# Designing an antibody Fv against a Clostridium TusA family sulfurtransferase

Target sequence: MSYYKMNIIGRINLSDYSNIHDYMEIIGPEDEFTVMMENSNEEDIQVLCNMLQTEKFNILEKGGSENGWLFIRANKKK

Starting Fv: VH: QITLKESGPTLVKPTQTLTLTCTVSGFSVKYYGVHWIRQPPGKALEWLGVIWLYDDKDYNAAFMSRLTITKDNSKNQVVLTMNNMDPVDTATYYCARLPSVDIDEAYWGQGTLVTVSS VL: DIQMTQSPSSLSASVGDRVTITCKASQDISHRLAWYQQKPGKAPKLLIYDASNRATGVPDRFSGSGYGTDFTFTISSLQPEDIATYFCQQNYEPPRTFGQGTKLEIK

In silico complex, binder last:
């Protein structure tokens, strides 16, 4: 089981989508993927959740903190 | 100081709906997930569910047909509603902020005992 | 759902003893495990998060270890104030689940 963590600042841009795609290609069954987001919005979080679910990831947690950090934690379906 | 406090009825009749309110001070329920957990007398804790940022919710499948969690960010309150209460639902109910990604602290309310009986 | 099986269910030890409690997960949960202390009539208090990290203000005598399915909680030198029930909780995936607890008493 490996852990992959990625950080995004602001709106999800083309480079972020490319990086997310690259992570999803290397993440194996039971591996965990966390995307940390700062200054993001609900639409970008929904797009990211949809991308993960389309690629057979389970959304395990999503949330944030008072400092504006948001996160999505997922693992790959078996 | 971070505090969570559960309030609501302590006695509920079978089939009635339980409504509990978690009032939070010291952090914003807008951003942090707030969990509901219960502990039947002498038994293990049972996780009921959580409400996250943007009102996203996860419910324990065992309860999801009769469980609703909502929040009011302006009042800094989280509300648990559980329909069709039964005597087996007698438990101490807690609201809590639990450890998560980049959150390495936990804060629990004092708990409120809810008894379900005729 | 991930089941957490805790051992022993109760334990009696003397002040100064080393106390060990184990928790086994029904599947690999990596390091996503917490240990709590609960005294009668009180809410749980977090001692250990992510299997091995002490929460703020928790004395050094409390420690945790493990990865995957098998986890250990240790009190290196038992103190009188450590009388409580201890339990593990996984936060790998919902529903979050708890061990049944270990009641610790002082001889």
């Amino acid at each position: 089981m490996s852990y992959y963590k990625m950080n995004i600042i602001g709106r999800i841009n083309l480079s972020d989508y490319s990086n997310i795609h690259d992570y999803m290609e290397i993440i194996g069954p039971e591996d965990e993927f966390t995307v940390m987001m700062e200054n993001s919005n609900e639409e970008d979080i929904q797009v990211l959740c949809n991308m993960l679910q389309t690629e057979k990831f389970n959304i395990l947690e999503k949330g944030g903190s008072e400092n504006g950090w948001l996160f999505i934690r997922a693992n790959k379906k078996k | 100081q971070i505090t969570l406090k559960e309030s609501g009825p302590t006695l509920v009749k079978p089939t009635q709906t339980l409504t509990l309110t978690c009032t939070v001070s010291g952090f914003s329920v807008k951003y942090y997930g707030v969990h509901w957990i219960r502990q039947p007398p002498g038994k293990a804790l049972e996780w009921l569910g959580v409400i996250w940022l943007y009102d996203d919710k996860d419910y324990n499948a065992a309860f999801m047909s009769r469980l609703t969690i909502t929040k009011d960010n302006s009042k800094n309150q989280v509300v648990l509603t559980m329909n069709n209460m039964d005597p087996v639902d007698t438990a101490t109910y807690y609201c809590a902020r639990l450890p998560s990604v980049d959150i390495d602290e936990a804060y629990w309310g004092q708990g409120t005992l809810v008894t379900v009986s005729s | 759902d991930i089941q957490m099986t805790q051992s022993p269910s109760s334990l009696s030890a003397s002040v100064g003893d080393r106390v060990t409690i184990t928790c086994k997960a029904s599947q690999d949960i990596s390091h996503r495990l917490a240990w709590y202390q609960q005294k009668p009539g009180k809410a749980p208090k977090l001692l250990i998060y992510d299997a091995s990290n002490r929460a703020t203000g928790v004395p050094d005598r409390f420690s945790g270890s493990g990865y995957g399915t098998d986890f250990t909680f240790t009190i290196s030198s038992l103190q009188p104030e450590d009388i409580a029930t201890y339990f593990c909780q996984q936060n790998y995936e919902p529903p979050r689940t708890f061990g049944q607890g270990t009641k610790l008493e002082i001889k």

The site lies mainly on the target's strands, where charged K5, E32, E61, K62 and R73 mix with hydrophobic M36, L60, L70 and F71. The heavy chain also reaches the target's G64 to E66 stretch and the helix bearing E42, while the light chain reaches its N-terminus. Numbering is sequential along each chain.

All structures and changes in binding here are computational predictions, unconfirmed by measurement. Each trial modifies the parent, the best design so far, and its replacements carry forward only if they improve on it.

## Trial 1

What follows from heavy-chain S to Y at position 28 and Y to E at 31, with light-chain R to N at 32?

Prediction: The set is strongly disfavored, and no reliable complex emerges. In the parent, heavy-chain S28 and Y31 rest against target E66, and light-chain R32 forms a salt bridge with target E32. The new glutamate may repel E66, but its effect is not isolated.

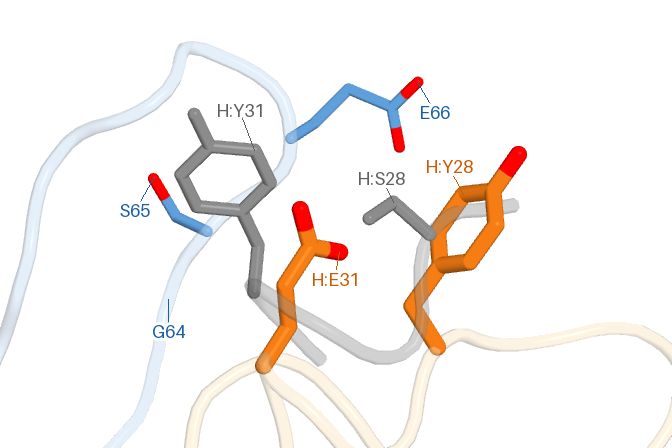
Heavy-chain Y31E and S28Y, old side chains gray and new orange, with target G64, S65 and E66 in blue. Each close-up shows one of several predicted models, with close polar atoms joined by dashes; the text counts only contacts that most of the models share.

## Trial 2

How do heavy-chain Y to Q at position 32, heavy-chain D to E at 102 and light-chain R to Q at 32 fare?

Prediction: They are harmless but bring no gain. The pose shifts, and heavy-chain Q32 trades ring packing for a hydrogen bond to the target's G64 backbone. Heavy-chain E102 loses the salt bridge to target K5, while light-chain Q32 holds target E32 by a hydrogen bond instead of a charge pair.

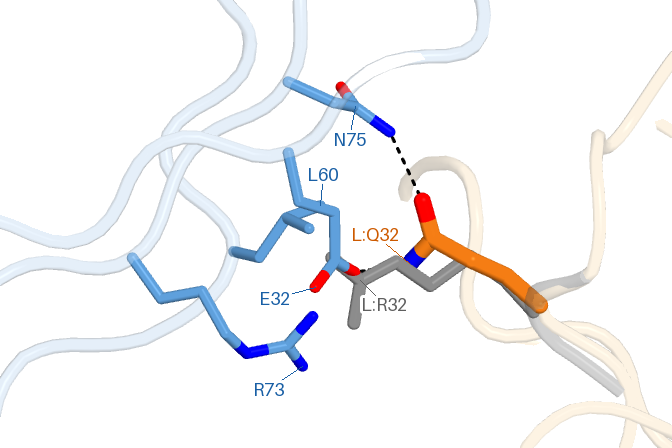
Light-chain R32Q with target E32 and R73, the old binder overlaid on the new pose.

## Trial 3

What about heavy-chain Y to D at position 32, with light-chain D to G at 28 and N to S at 91?

Prediction: The design is about level with the parent. Heavy-chain D32 only grazes the target, and light-chain G28 gives up contact with target M1. Light-chain S91 keeps the hydrogen bond to target R73, which uses the binder's backbone.

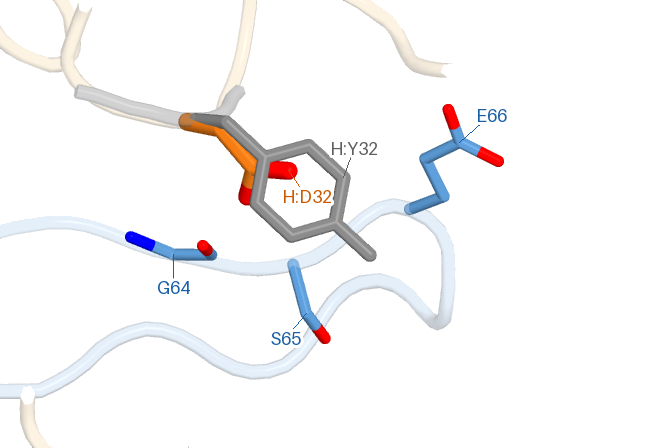
Heavy-chain Y32D beside target G64, S65 and E66.

## Trial 4

What comes of heavy-chain Y to S at position 31 and S to K at 100, with light-chain S to V at 30?

Prediction: The combination is very harmful. It removes the heavy-chain ring lying against target S65 and E66 and the serine bonded to target E61; light-chain S30 has little contact to lose. Without a dependable pose, the cause stays open.

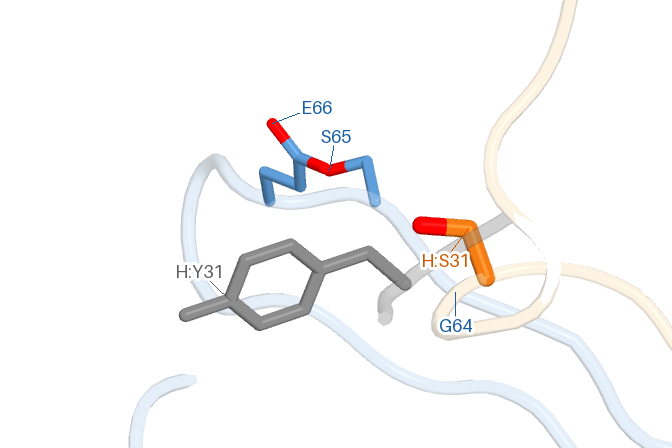
Heavy-chain Y31S beside target G64, S65 and E66.

## Trial 5

What does light-chain R to N at position 32 do alone?

Prediction: The calculation disfavors it. This CDR-L1 arginine pairs with target E32 and lies against target R73 despite their like charges. Asparagine scarcely reaches E32. Since glutamine keeps a bond there in trial 2, reach may matter as well as charge.

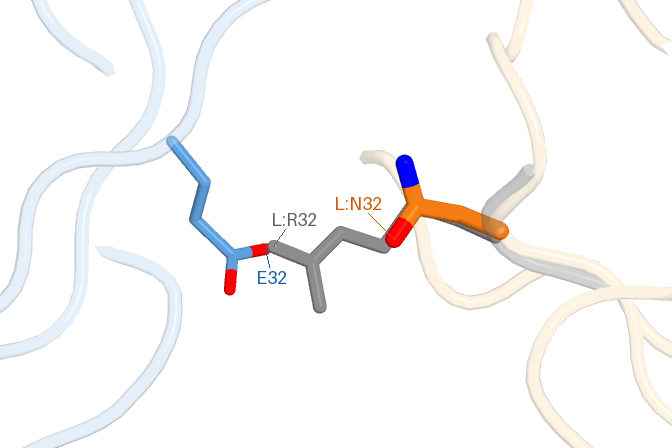
Light-chain R32N with target E32, the old binder overlaid on the new pose.

## Trial 6

Does light-chain E to D at position 93 matter?

Prediction: It is inferior by the score. Both side chains only brush the target from CDR-L3. Light-chain R32 stops packing against target R73, but the contacts offer no clear explanation.

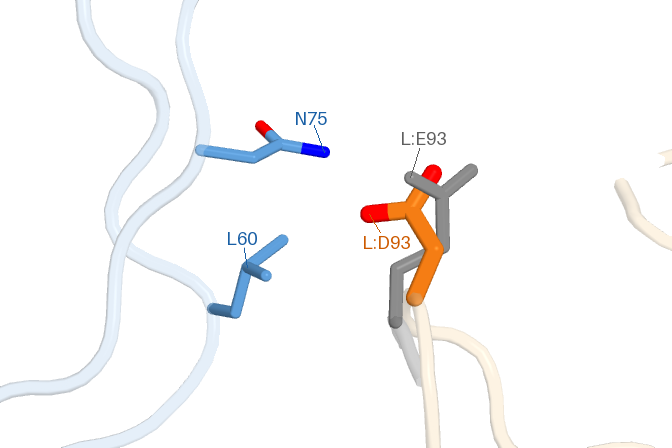
Light-chain E93D near target L60 and N75.

## Trial 7

How do heavy-chain Y to H at position 31 and S to R at 100 fare with light-chain R to N at 96?

Prediction: Together they are harmless, leaving the parent in place. Heavy-chain H31 preserves the backbone bond to target G64 and the packing on S65 and E66, suggesting that another ring can serve. Heavy-chain R100 and light-chain N96 both let go of target E61, but R100 reaches the target's G64 backbone and F71, perhaps compensating.

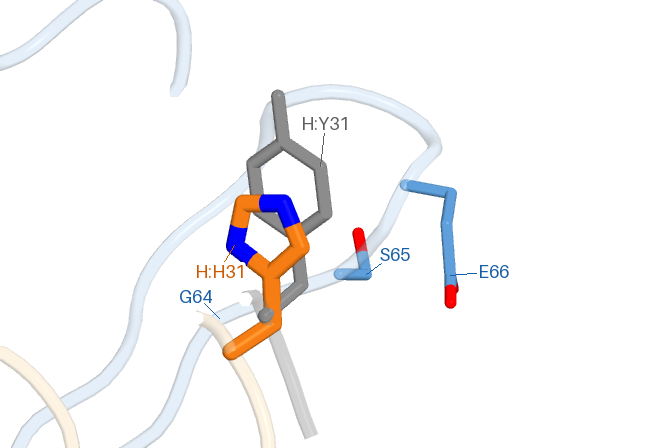
Heavy-chain Y31H beside target G64, S65 and E66.

## Trial 8

What does heavy-chain S to R at position 100 do alone?

Prediction: The calculation is indifferent. This CDR-H3 residue again exchanges its bond with target E61 for one to the G64 backbone, and leans on target F71. Size or positive charge here therefore seems insufficient to explain trial 4.

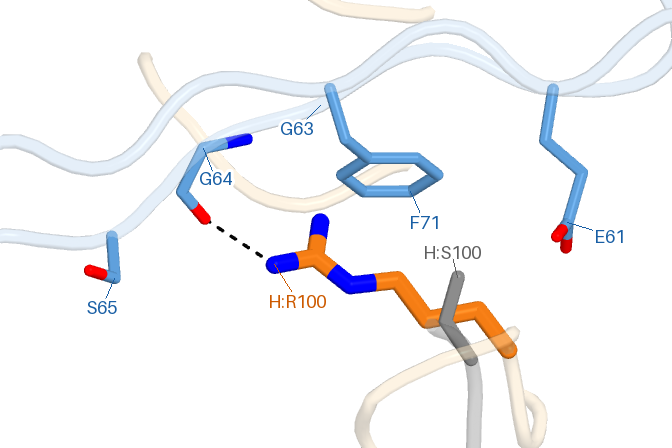
Heavy-chain S100R among target E61, G64 and F71.

## Trial 9

What about heavy-chain Y to N at position 32?

Prediction: The replacement is harmless, without benefit. Packing on target S65 and E66 disappears, as do the hydrogen bonds from heavy-chain S28 and S100. Consistent with trials 2 and 3, this CDR-H1 tyrosine appears dispensable in this parent.

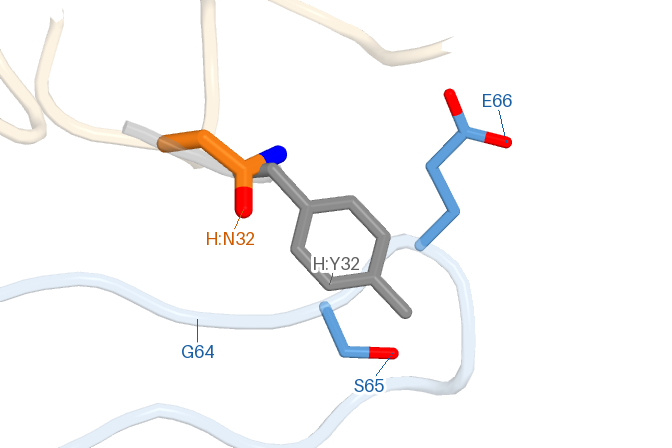
Heavy-chain Y32N beside target G64, S65 and E66.

## Trial 10

What follows from heavy-chain Y to N at position 31 and S to K at 100, with light-chain Y to P at 92?

Prediction: The result is far inferior, with no trustworthy pose. The parent's light-chain Y92 touches target M1, bonds to E30 and N75, and binds target R73 through its own backbone. Proline could distort that backbone, though losing the heavy-chain Y31 ring may also contribute.

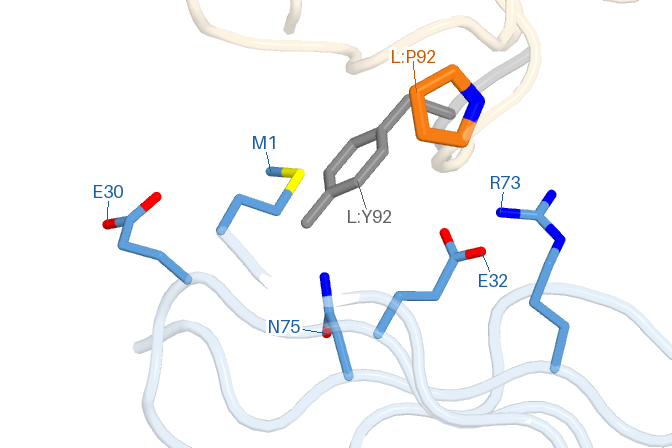
Light-chain Y92P with target M1, E30, R73 and N75.

## Trial 11

How do heavy-chain F to L at position 27 and S to D at 100 fare with light-chain S to K at 30?

Prediction: They are heavily disfavored, and the binder's placement is uncertain. Of the original residues, only heavy-chain S100 makes a firm contact, with target E61. Aspartate might repel that carboxylate, but the other replacements cannot be excluded.

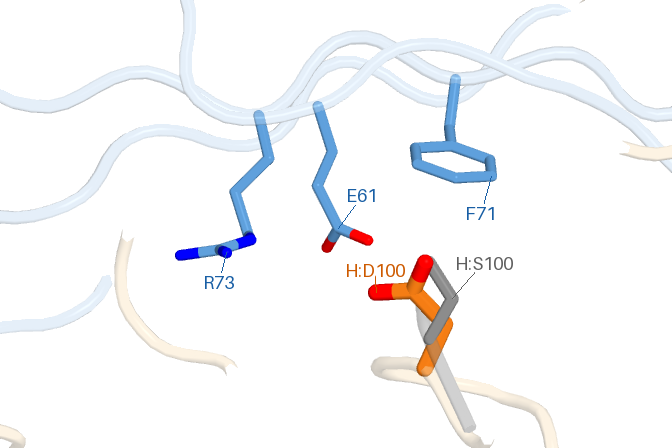
Heavy-chain S100D overlaid on the parent's pose, with target E61, F71 and R73.

## Trial 12

Does heavy-chain G to F at position 26 matter?

Prediction: It makes essentially no difference. Glycine sits at the fringe near target E66, and phenylalanine finds no lasting contact for its added bulk.

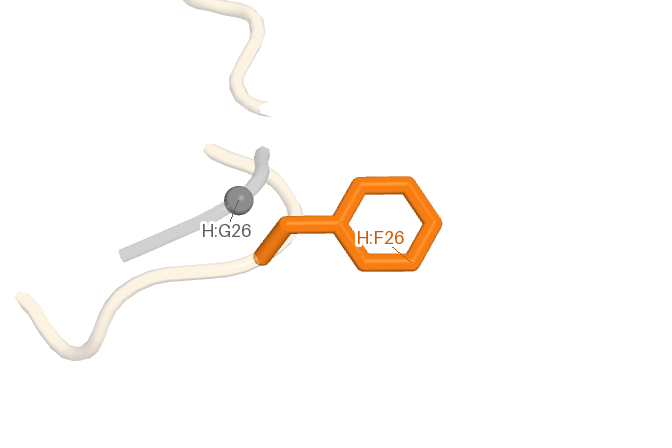
Heavy-chain G26F, with no target residue near enough to draw.

## Trial 13

What does heavy-chain D to Y at position 58 do?

Prediction: It is helpful, and the variant becomes the parent. The CDR-H2 aspartate only skims target L60, and tyrosine has no steady contact, so the benefit appears indirect. Elsewhere, heavy-chain W52 gains packing on target L60, heavy-chain Y31 on target L70, and heavy-chain D102 on target W69.

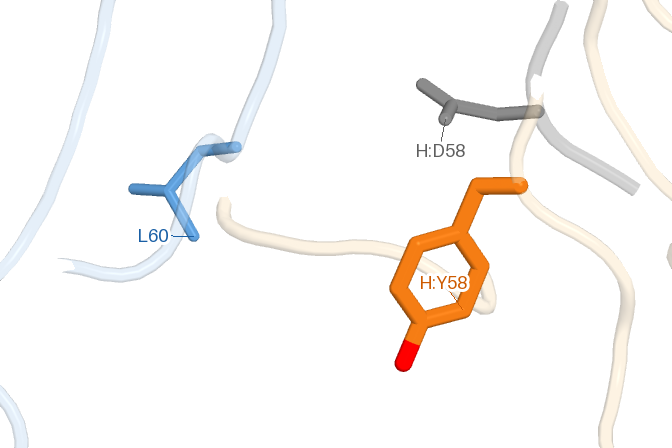
Heavy-chain D58Y near target L60.

## Trial 14

What about heavy-chain L to E at position 53?

Prediction: It is very harmful. Leucine nestles against target K62, G63 and L70, whereas glutamate keeps only L70. Neighbouring heavy-chain Y54 also loses its bond to the target's E42 backbone. A carboxylate is probably costly to bury in this partly hydrophobic patch.

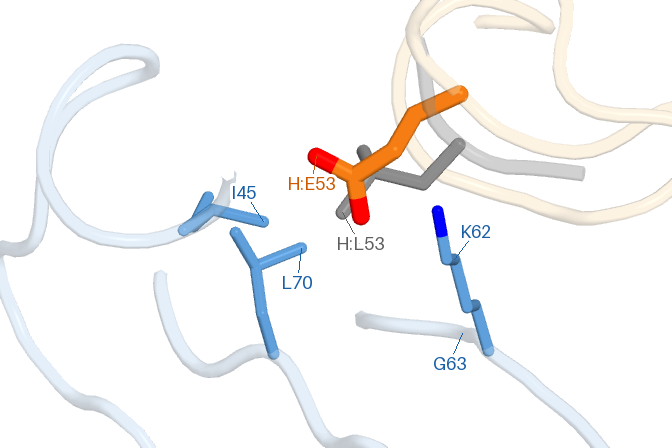
Heavy-chain L53E among target I45, K62, G63 and L70.

## Trial 15

How does light-chain Y to I at position 92 fare?

Prediction: It roughly ties with the parent and is not kept. Isoleucine loses the bonds to target E30 and N75 but retains M1 packing and the backbone bond to target R73. Light-chain Q27 gains a bond to target K77. The tyrosine side chain thus seems replaceable.

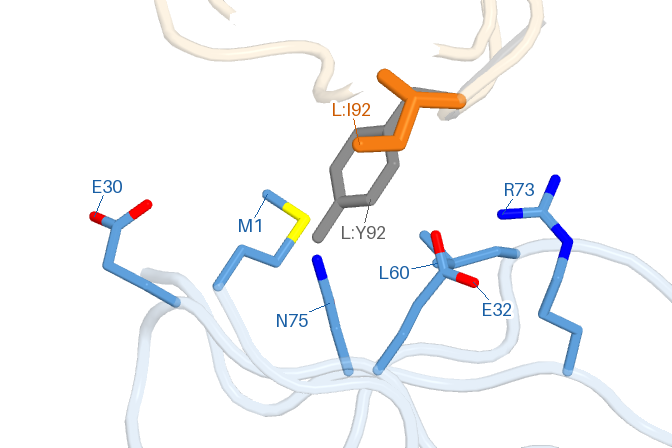
Light-chain Y92I with target M1, E30, R73 and N75.

## Trial 16

What comes of heavy-chain Y to N at position 54 and P to V at 99, with light-chain Y to R at 92?

Prediction: The calculation favors the set, and all three carry forward. Light-chain R92 exchanges packing on target M1 and L60 for salt bridges to target E30 and E32, keeping its backbone bond to R73. Heavy-chain N54 retains the bond to the target's E42 backbone and adds one to Q46. Heavy-chain V99, like the proline, hardly meets target E61. Better polar pairing is a plausible cause, though no replacement is isolated.

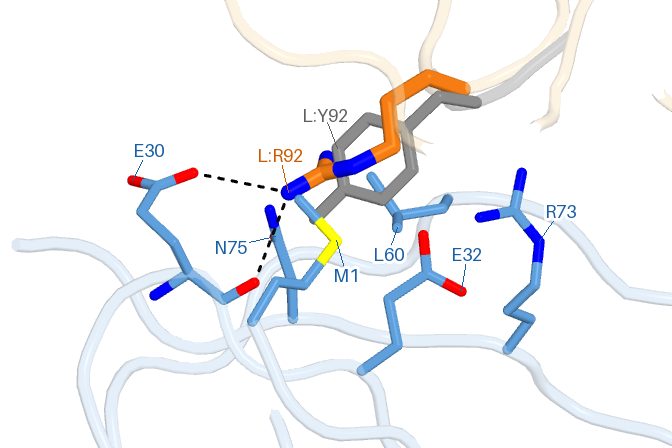
Light-chain Y92R with target M1, E30, E32 and R73.

## Trial 17

What follows from heavy-chain I to T at position 103, D to P at 104 and E to K at 105?

Prediction: The design is superior by the score and becomes the parent. None of the old CDR-H3 residues steadily contacts the target. Now heavy-chain T103 bonds to the backbone of target E66, and heavy-chain K105 pairs with its carboxylate. Heavy-chain P104 makes no stable contact but may shape the loop. Engaging E66 and removing nearby negative charge could both contribute.

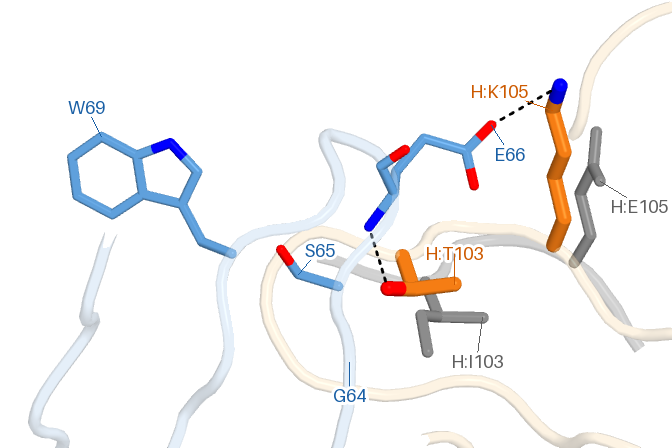
Heavy-chain I103T and E105K near target G64, S65, E66 and W69.

## Trial 18

How do heavy-chain W to D at position 52 and L to K at 53 fare with light-chain R to K at 92?

Prediction: They are strongly disfavored. Heavy-chain D52 and K53 form salt bridges with target K62 and E42, respectively. However, the tryptophan's packing across target L60 to K62 vanishes, heavy-chain N54 loses its bonds to target E42, and light-chain K92 misses target E32. The new charge pairs apparently cannot repay these losses.

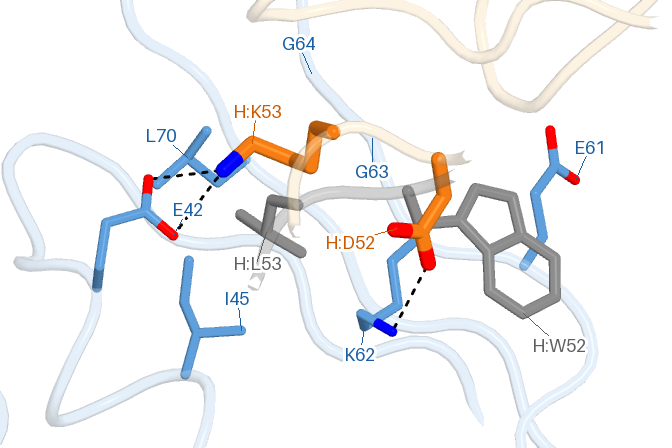
Heavy-chain W52D and L53K among target E42, I45, K62 and L70.

## The resulting design

The best design comes from trial 17 and is predicted to be far superior to the start. It carries heavy-chain Y54N, D58Y, P99V, I103T, D104P and E105K, plus light-chain Y92R.

Final Fv: VH: QITLKESGPTLVKPTQTLTLTCTVSGFSVKYYGVHWIRQPPGKALEWLGVIWLNDDKYYNAAFMSRLTITKDNSKNQVVLTMNNMDPVDTATYYCARLVSVDTPKAYWGQGTLVTVSS VL: DIQMTQSPSSLSASVGDRVTITCKASQDISHRLAWYQQKPGKAPKLLIYDASNRATGVPDRFSGSGYGTDFTFTISSLQPEDIATYFCQQNREPPRTFGQGTKLEIK

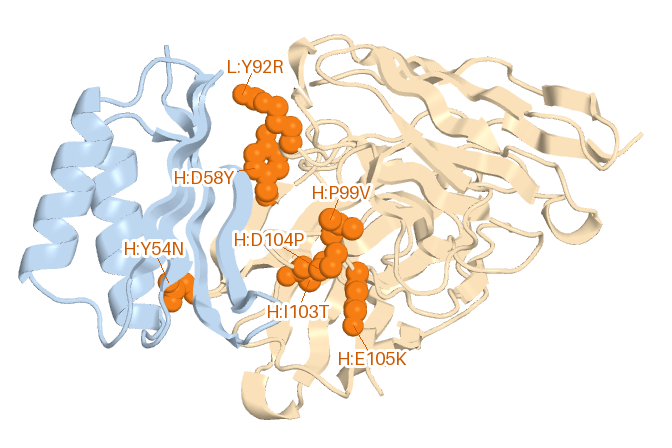
The final complex, target pale blue and binder pale orange, with side chains that differ from the start as orange spheres.

## What this target wants

On the heavy chain, the predictions favor hydrophobic W52 and L53 against the target's L60 to K62 strand and I45, with polar N54 facing target E42 and Q46. Heavy-chain V101 covers target M36 and F71, and tyrosine at heavy-chain 58 seems to help indirectly. A ring at heavy-chain 31 looks preferable, though it is tested only in combinations.

Around this packing, the favored design matches the target's charges. Light-chain R32 and R92 meet target E32, heavy-chain T103 and K105 meet target E66, and heavy-chain D56 and D102 meet target K62 and K5.

The predictions argue against charge at heavy-chain 53 and against shortening light-chain 32 to asparagine or 93 to aspartate. With less certainty, they also disfavor aspartate at heavy-chain 52 or 100, and proline at light-chain 92, whose backbone holds target R73.